A binder for this site on mouse PDZ domain containing protein 1 had to satisfy two kinds of chemistry: a groove between a strand and a helix, lined with hydrophobic side chains and backbone hydrogen-bonding groups, and a rim rich in charged residues. The binder was a 125-residue nanobody. All structures and outcomes were computed rather than measured, with the effect of each replacement inferred from how a predictive model rated the interface.

Target sequence: GSSGSSGRVVVIKKGSNGYGFYLRAGPEQKGQIIKDIEPGSPAEAAGLKNNDLVVAVNGKSVEALDHDGVVEMIRKGGDQTTLLVLDKEAESIYSLSGPSSG

Starting nanobody: QVQLVESGGGVVQPGRSLRLSCAASGSTISNYFMGWYRQAPGKQRELVASISSSGRTINYADSVKGRFTISRDNSKNTMYLQMNSLKPEDTAVYYCYAYPVSPSTRIPFNFPEYWGQGTQVTVSS

The two are predicted to dock like this:
Amino acid sequence: GSSGSSGRVVVIKKGSNGYGFYLRAGPEQKGQIIKDIEPGSPAEAAGLKNNDLVVAVNGKSVEALDHDGVVEMIRKGGDQTTLLVLDKEAESIYSLSGPSSG
Amino acid sequence: QVQLVESGGGVVQPGRSLRLSCAASGSTISNYFMGWYRQAPGKQRELVASISSSGRTINYADSVKGRFTISRDNSKNTMYLQMNSLKPEDTAVYYCYAYPVSPSTRIPFNFPEYWGQGTQVTVSS
């Protein structure tokens, strides 16, 4: 994991090309995961990391929402979004055998 | 490009029910987030209800929760709004809207949005 904390608040102001990240549905549509953070983007500058799990948007829990429900929560916030994210816990996912290398 | 056409509006007495339909053509709605907005005279357009492409995420405005039910039937390419226990405050033009989504979505500045022409709902005694 990162920084030793599993939860953090990331505030991202939209640039001319958006925030610069992708959302992908996690296994069985449980949660949304940050992917493909664009180099030099607002998302990168704000400290968002690949594989962060999004648990709240603008102060509201999104853990029960499906993919496009979370997309809508981000979209309707306008030019800024505040995400509460959790690191992928390295201990619970045995890091030397991660999903693709397993 | 999707085109949306609302139907089912009308004039009803308080306490009665109406069911609005939003029929889509030009594209299947299976990959669309959809919903209903309404606008009363002199007021800003407000969200009434929304439903995700899978149907698993549903939101309601507090003013309609418990009285209105949004649903979708992808096989008929149609979204519905069942409006029960109607009140004079529900009087408005109701618009359906949609925008496309995918399982892996770049979070951009805008999505293309599609809107219907609206259907009038009037609740009066």

Numbering ran sequentially along each chain, not by an antibody scheme. In the starting model, the nanobody's CDR3 loop lay along the target's strand around Phe21 and Leu23, while CDR1 and CDR2 met the helix near Asp68. Each mutant was made from the running best and compared with it.

The first mutant combined serine 52 to glycine in CDR2 with tyrosine 99 to glycine in CDR3. The serine had hydrogen-bonded to the target's Asp66, while the tyrosine had bonded to Glu72 and rested against Arg75. The pair was predicted to impair binding. No reliable pose emerged, and lost contacts could not be distinguished from added flexibility.

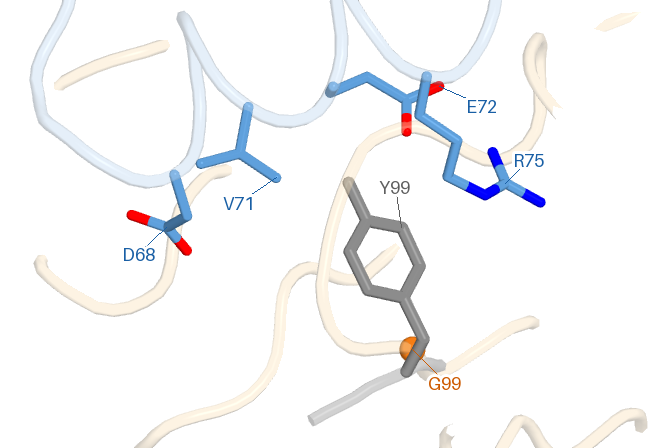
Tyrosine 99 (gray, old) to glycine (orange, new), overlaid on the earlier pose, with target Asp68, Val71, Glu72 and Arg75 (blue). Here and below, any dashes link polar atoms that lie close in one sampled model; the description keeps to bonds found in a majority of the models.

Serine 52 to leucine was paired with serine 53 to threonine, altering the hydrogen-bond partners of the target's Asp66 and Asp68, respectively. This mutant was predicted to bind worse. Its placement was uncertain, but leucine had no hydroxyl to offer the aspartate.

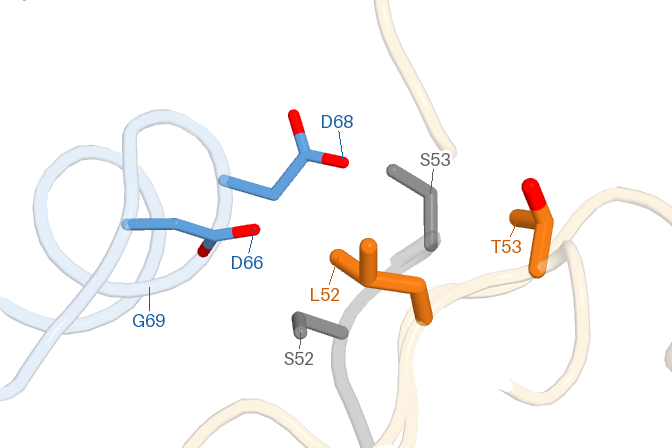
Serine 52 to leucine and serine 53 to threonine, near target Asp66, Asp68 and Gly69.

Tyrosine 99 to histidine put a smaller ring in place of the one touching the target's Glu72 and Arg75. Predicted affinity increased greatly, and the mutant became the running best. The histidine made no persistent target contact, but the binder's Pro103 gained a backbone hydrogen bond with Ala25, and its Phe109 settled against Val71. The benefit was probably indirect, through a better-seated CDR3.

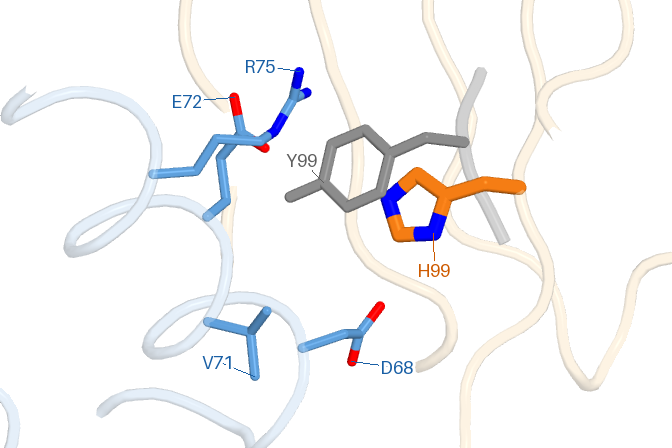
Tyrosine 99 to histidine, with target Asp68, Val71, Glu72 and Arg75.

Proline 108 to phenylalanine altered a CDR3 residue lying against the target's Lys14 and Gly18. It was predicted to diminish binding sharply. The model found no dependable pose; proline's compact, rigid ring may have held the loop in shape.

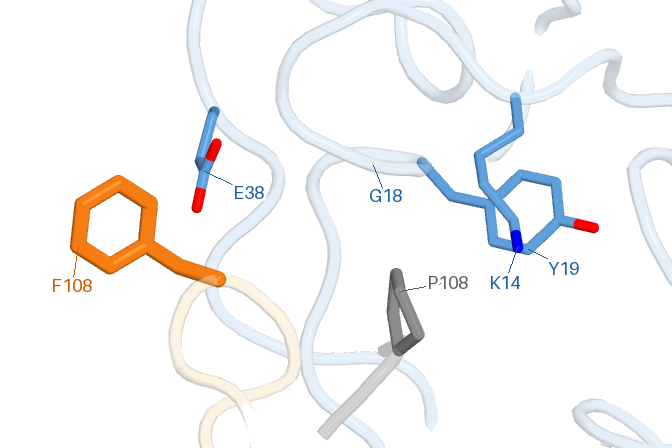
Proline 108 to phenylalanine, overlaid on the earlier pose, with target Lys14, Gly18, Tyr19 and Glu38.

Serine 52 to isoleucine came with isoleucine 107 to methionine. The serine had bonded to the target's Asp66; the CDR3 isoleucine had nestled among Tyr19, Phe21, Leu23 and Val71, pairing its backbone with the first two. The mutant was predicted to bind far worse. It could not be placed reliably, and either the missing hydroxyl or a floppier side chain in the pocket could have been responsible.

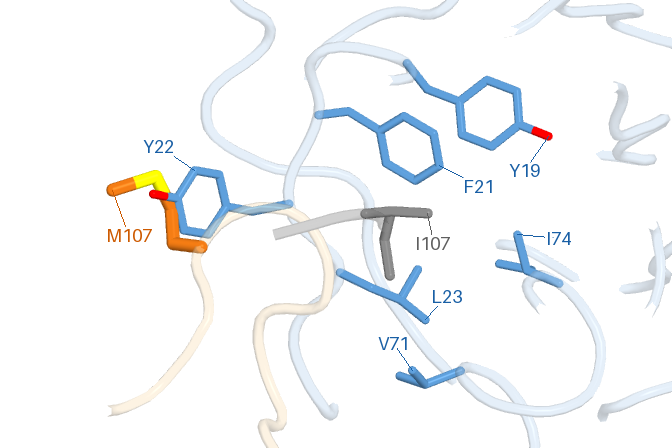
Isoleucine 107 to methionine, overlaid on the earlier pose, with target Tyr19, Phe21, Leu23, Val71 and Ile74.

Threonine 105 to isoleucine changed a CDR3 residue that paired with the backbone of the target's Leu23, hydrogen-bonded to His67 and touched Val71. Predicted affinity decreased steeply. Isoleucine kept the Leu23 and Val71 contacts but lost the His67 bond, and the binder's Phe109 left Val71 and Arg75. Because both side chains are β-branched, the hydroxyl was the likely missing element.

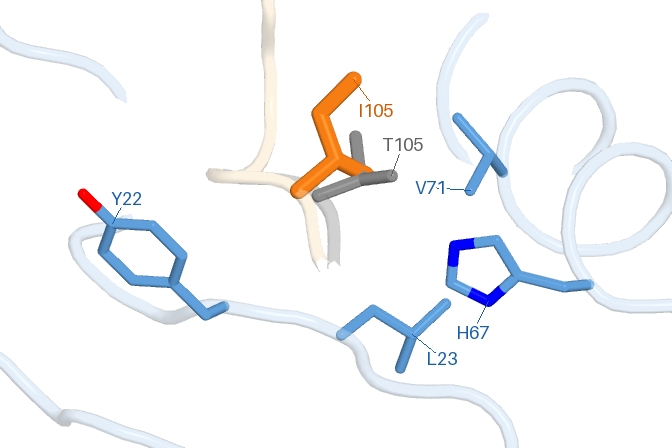
Threonine 105 to isoleucine, with target Tyr22, Leu23, His67 and Val71.

Threonine 57 to asparagine in CDR2 accompanied glutamate 113 to phenylalanine in CDR3. The threonine had lain against the target's Leu65 and Gly69 and bonded to Asp66, whereas the glutamate only grazed Arg75. Together they were predicted to impair binding. Asparagine bonded to the Asp66 backbone but lost Gly69, and phenylalanine remained peripheral. The binder's Arg56 also left Asp66 and its Pro103 left Ala25, suggesting a looser fit in both loops.

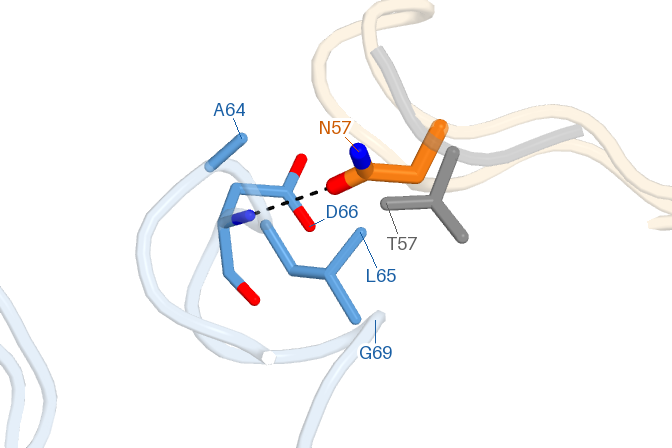
Threonine 57 to asparagine, with target Ala64, Leu65, Asp66 and Gly69.

Asparagine 59 to tryptophan, at a CDR2 position just brushing the target's Lys76, was combined with threonine 105 to glutamine, at the contact with Leu23, His67 and Val71. A large decrease in affinity was predicted. Tryptophan added no real contact, and glutamine retained only the Leu23 backbone bond. Though polar, glutamine was perhaps too long to engage His67.

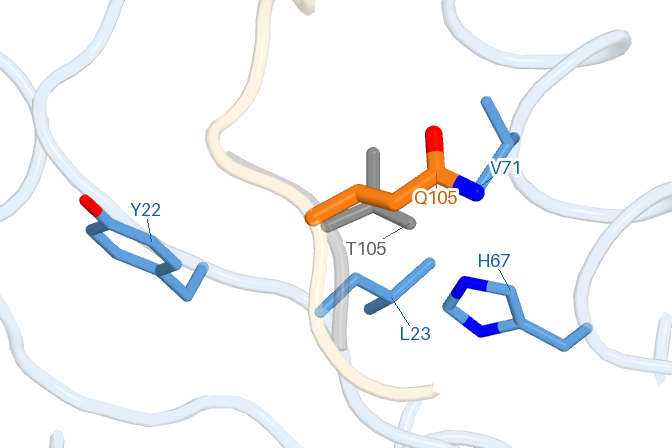
Threonine 105 to glutamine, with target Tyr22, Leu23, His67 and Val71.

Threonine 57 to aspartate introduced a charge where the binder met the target's Leu65, Asp66 and Gly69. This was predicted to impair binding severely. No trustworthy pose was obtained, but repulsion from Asp66 was a plausible cause.

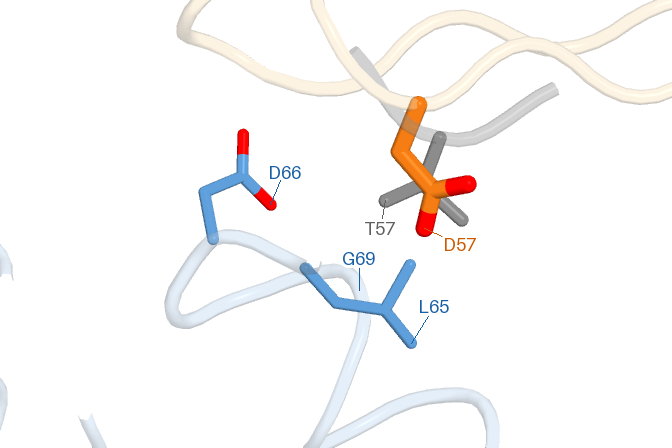
Threonine 57 to aspartate, with target Leu65, Asp66 and Gly69.

Threonine 57 to histidine presented a ring to the same three target residues. The mutant was predicted to bind much worse. Histidine still touched Leu65 and Gly69, but apparently gave up the Asp66 bond without reaching any new surface. The binder's Phe109 also lost Val71 and Arg75, although its Phe111 picked up Arg75.

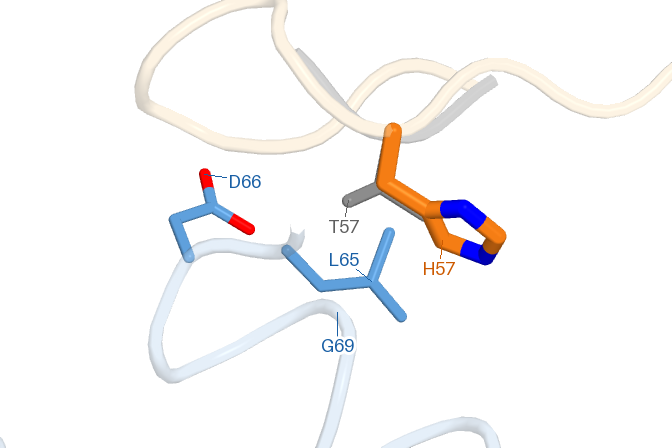
Threonine 57 to histidine, with target Leu65, Asp66 and Gly69.

Proline 103 to methionine and serine 104 to tyrosine enlarged adjacent CDR3 residues. The proline had made only a backbone bond to the target's Ala25, and the serine had skimmed Tyr22, Leu23, Arg24 and His67. The pair was predicted to boost binding and entered the running best. Methionine kept the backbone bond and pressed against Ala25, Gln29 and His67. Tyrosine covered Tyr22, Arg24 and Lys35 and hydrogen-bonded to Asp36. Both seemed to exploit unused surface, though their contributions were not separated.

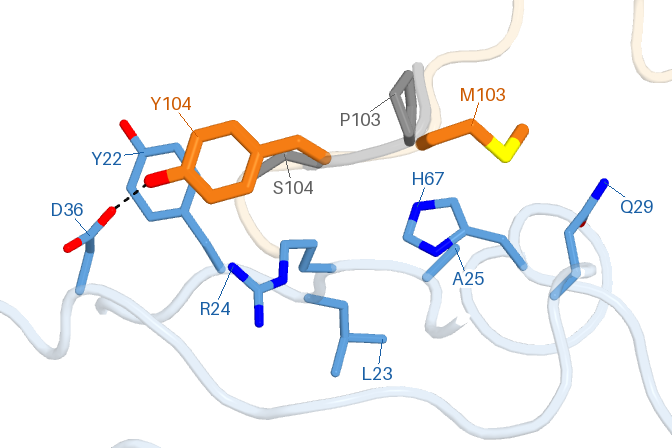
Proline 103 to methionine and serine 104 to tyrosine, with target Tyr22, Arg24, Ala25, Gln29, Asp36 and His67.

Phenylalanine 33 to leucine removed a CDR1 ring from the target's Asp68 and Glu72, while tyrosine 104 to arginine removed one from Tyr22, Arg24, Lys35 and Asp36. Predicted affinity decreased sharply. The pose was unreliable; lost aromatic packing, or a positive charge beside Arg24 and Lys35, might have been the cause.

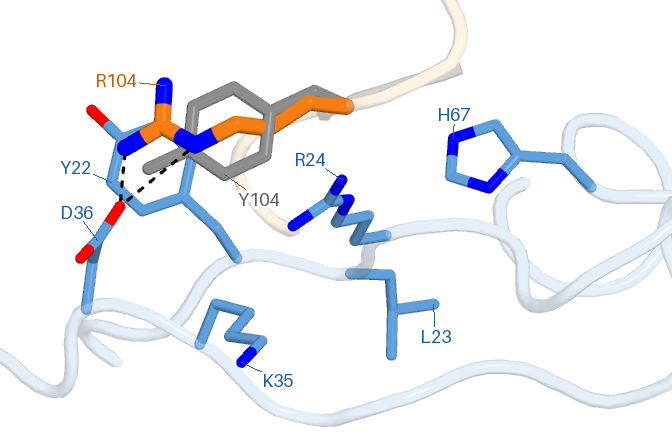
Tyrosine 104 to arginine, with target Tyr22, Arg24, Lys35 and Asp36.

Serine 53 to threonine, this time alone, modified a residue bonded to the target's Asp68 through both backbone and side chain. Predicted binding was essentially unchanged, and the serine stayed. Threonine preserved both bonds and added some packing on Asp68. This tolerance implicated leucine 52 in the earlier double mutant, although the background had since changed.

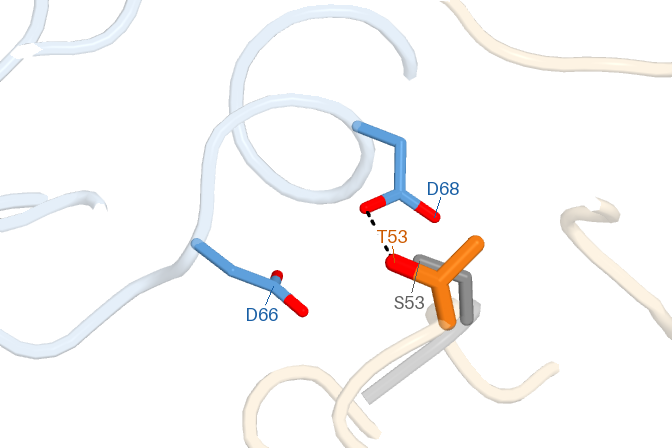
Serine 53 to threonine, with target Asp66 and Asp68.

Glutamate 113 to glutamine neutralized a residue that, in the running best, formed a salt bridge with the target's Arg75. The mutant was predicted to bind about as well and was not retained. Glutamine made no lasting contact, so the bridge probably contributed little.

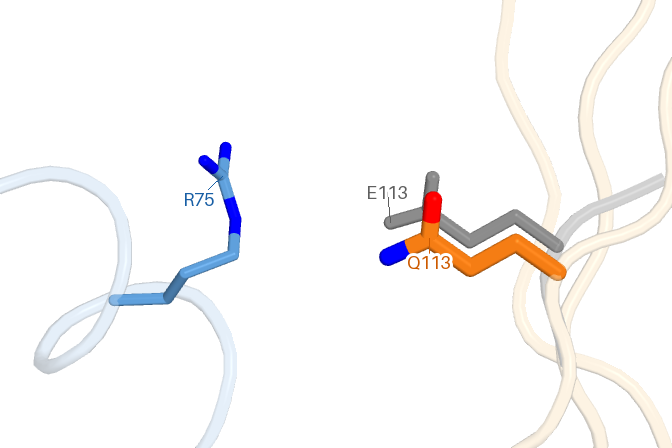
Glutamate 113 to glutamine, with target Arg75.

Methionine 103 to glutamine was joined with threonine 105 to serine. The methionine had touched the target's Ala25, Gln29 and His67, and the threonine Leu23, His67 and Val71. Predicted affinity held roughly level, leaving the running best in place. Glutamine kept only the Ala25 contacts, and serine lost Val71. Both backbone bonds and the hydroxyl's bond to His67 survived, suggesting that these mattered more than the packing.

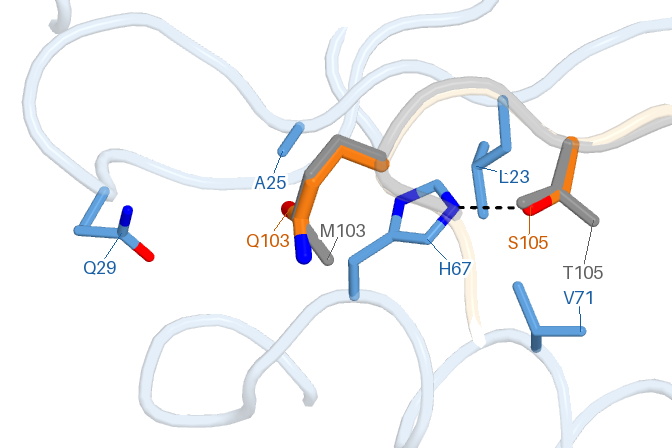
Methionine 103 to glutamine and threonine 105 to serine, with target Leu23, Ala25, Gln29, His67 and Val71.

Threonine 57 to tyrosine came with phenylalanine 109 to glycine. The threonine had engaged the target's Leu65, Asp66 and Gly69, and the CDR3 phenylalanine had leaned on Val71 and Arg75. The combination was predicted to improve binding, and both replacements were carried forward. Glycine made no stable contact. Tyrosine gave up the Asp66 bond but, unlike histidine, stretched beyond Leu65 and Gly69 to Glu72 and Met73. That wider coverage may have offset the losses, though neither replacement was tested alone.

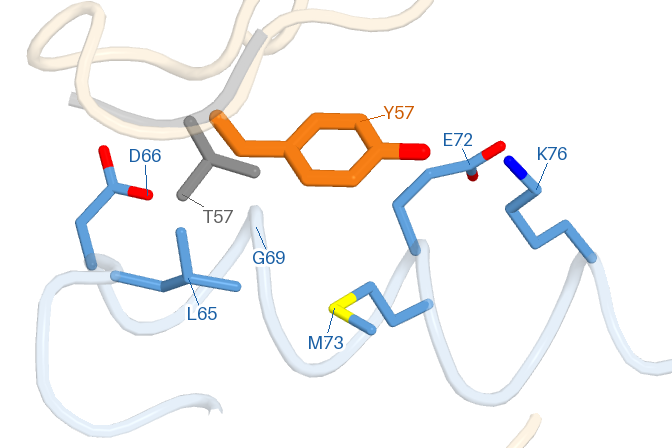
Threonine 57 to tyrosine, with target Leu65, Asp66, Gly69, Glu72 and Met73.

Tyrosine 57 to glutamate and tyrosine 104 to arginine put charges in place of two rings, one spanning the target's Leu65, Gly69, Glu72 and Met73, the other touching Tyr22, Arg24 and Asp36. They were predicted to diminish binding greatly. Arginine formed a salt bridge with Asp36 but lost Arg24. Glutamate lost Glu72 and Met73, and the binder's Ser52 and Arg56 both left Asp66, consistent with repulsion from this acidic patch.

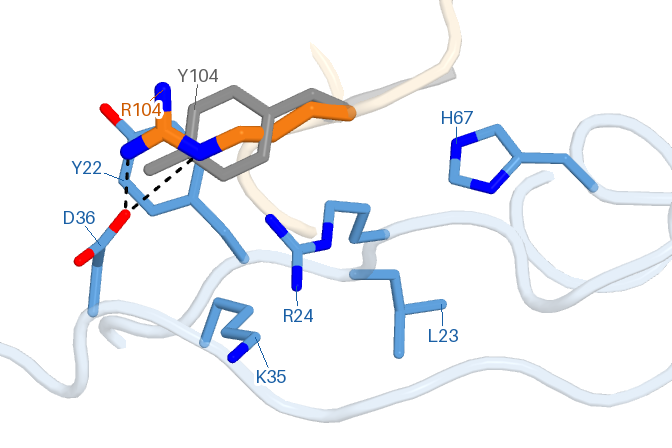
Tyrosine 104 to arginine, with target Tyr22, Arg24, Lys35 and Asp36.

Phenylalanine 33 to methionine accompanied serine 53 to asparagine. Both original residues had contacted the target's Asp68, and the phenylalanine had also touched Glu72. The mutant was predicted to bind far worse. Neither new residue held a target contact, and the binder's Ser52 and Ser54 lost their bonds to Asp66. Although its Glu113 gained a salt bridge with Arg75, CDR2 appeared to have slipped from its site.

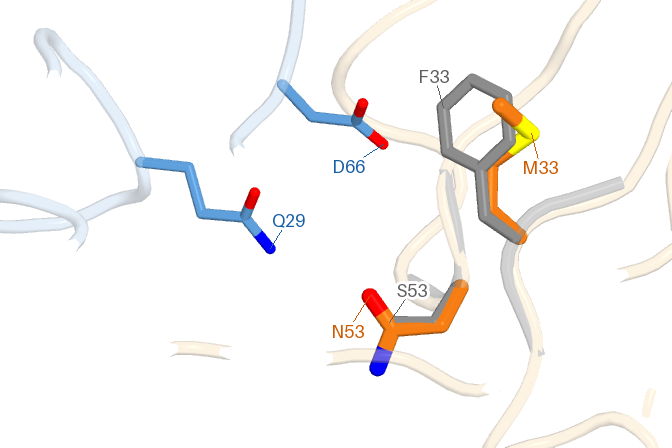
Serine 53 to asparagine and phenylalanine 33 to methionine, with the old binder overlaid on the new pose, near target Gln29 and Asp66.

The best design overall carried Tyr57, His99, Met103, Tyr104 and Gly109. It was predicted to bind far better than the starting nanobody, with a confidently modelled interface.

Final nanobody: QVQLVESGGGVVQPGRSLRLSCAASGSTISNYFMGWYRQAPGKQRELVASISSSGRYINYADSVKGRFTISRDNSKNTMYLQMNSLKPEDTAVYYCYAHPVSMYTRIPGNFPEYWGQGTQVTVSS

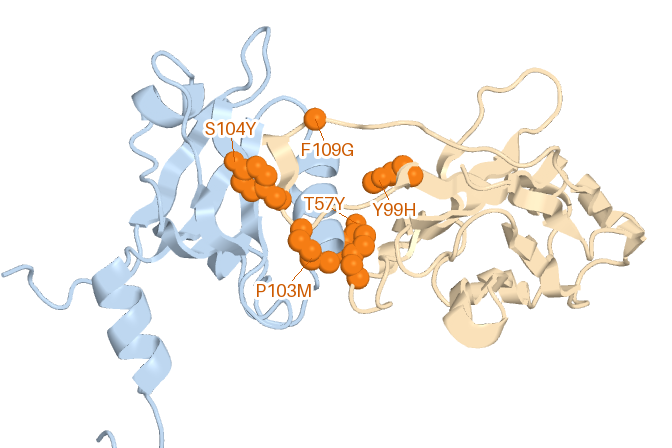
The final complex, with the target pale blue, the binder pale orange and the replaced side chains as orange spheres.

The predictions favored a CDR3 that paired its backbone with the target's Tyr19, Phe21, Leu23 and Ala25. Within that loop they favored Ile107 in the hydrophobic pocket, Pro108 beside it, and a small hydroxyl-bearing residue at 105 for the target's His67. Histidine was preferred to tyrosine at 99, while positions 103 and 113 tolerated glutamine. The binder's Arg106 formed a salt bridge with Glu38 but was never varied.

Around the groove, the predictions favored small hydroxyl-bearing residues at binder positions 52 to 54 for the target's Asp66 and Asp68, and aromatic rings at 33, 57 and 104, although the evidence for these came largely from paired replacements. They argued against losing the hydroxyl at 52 or 105, placing an acid or histidine at 57, putting arginine at 104, or exchanging the proline at 108 for a bulky ring.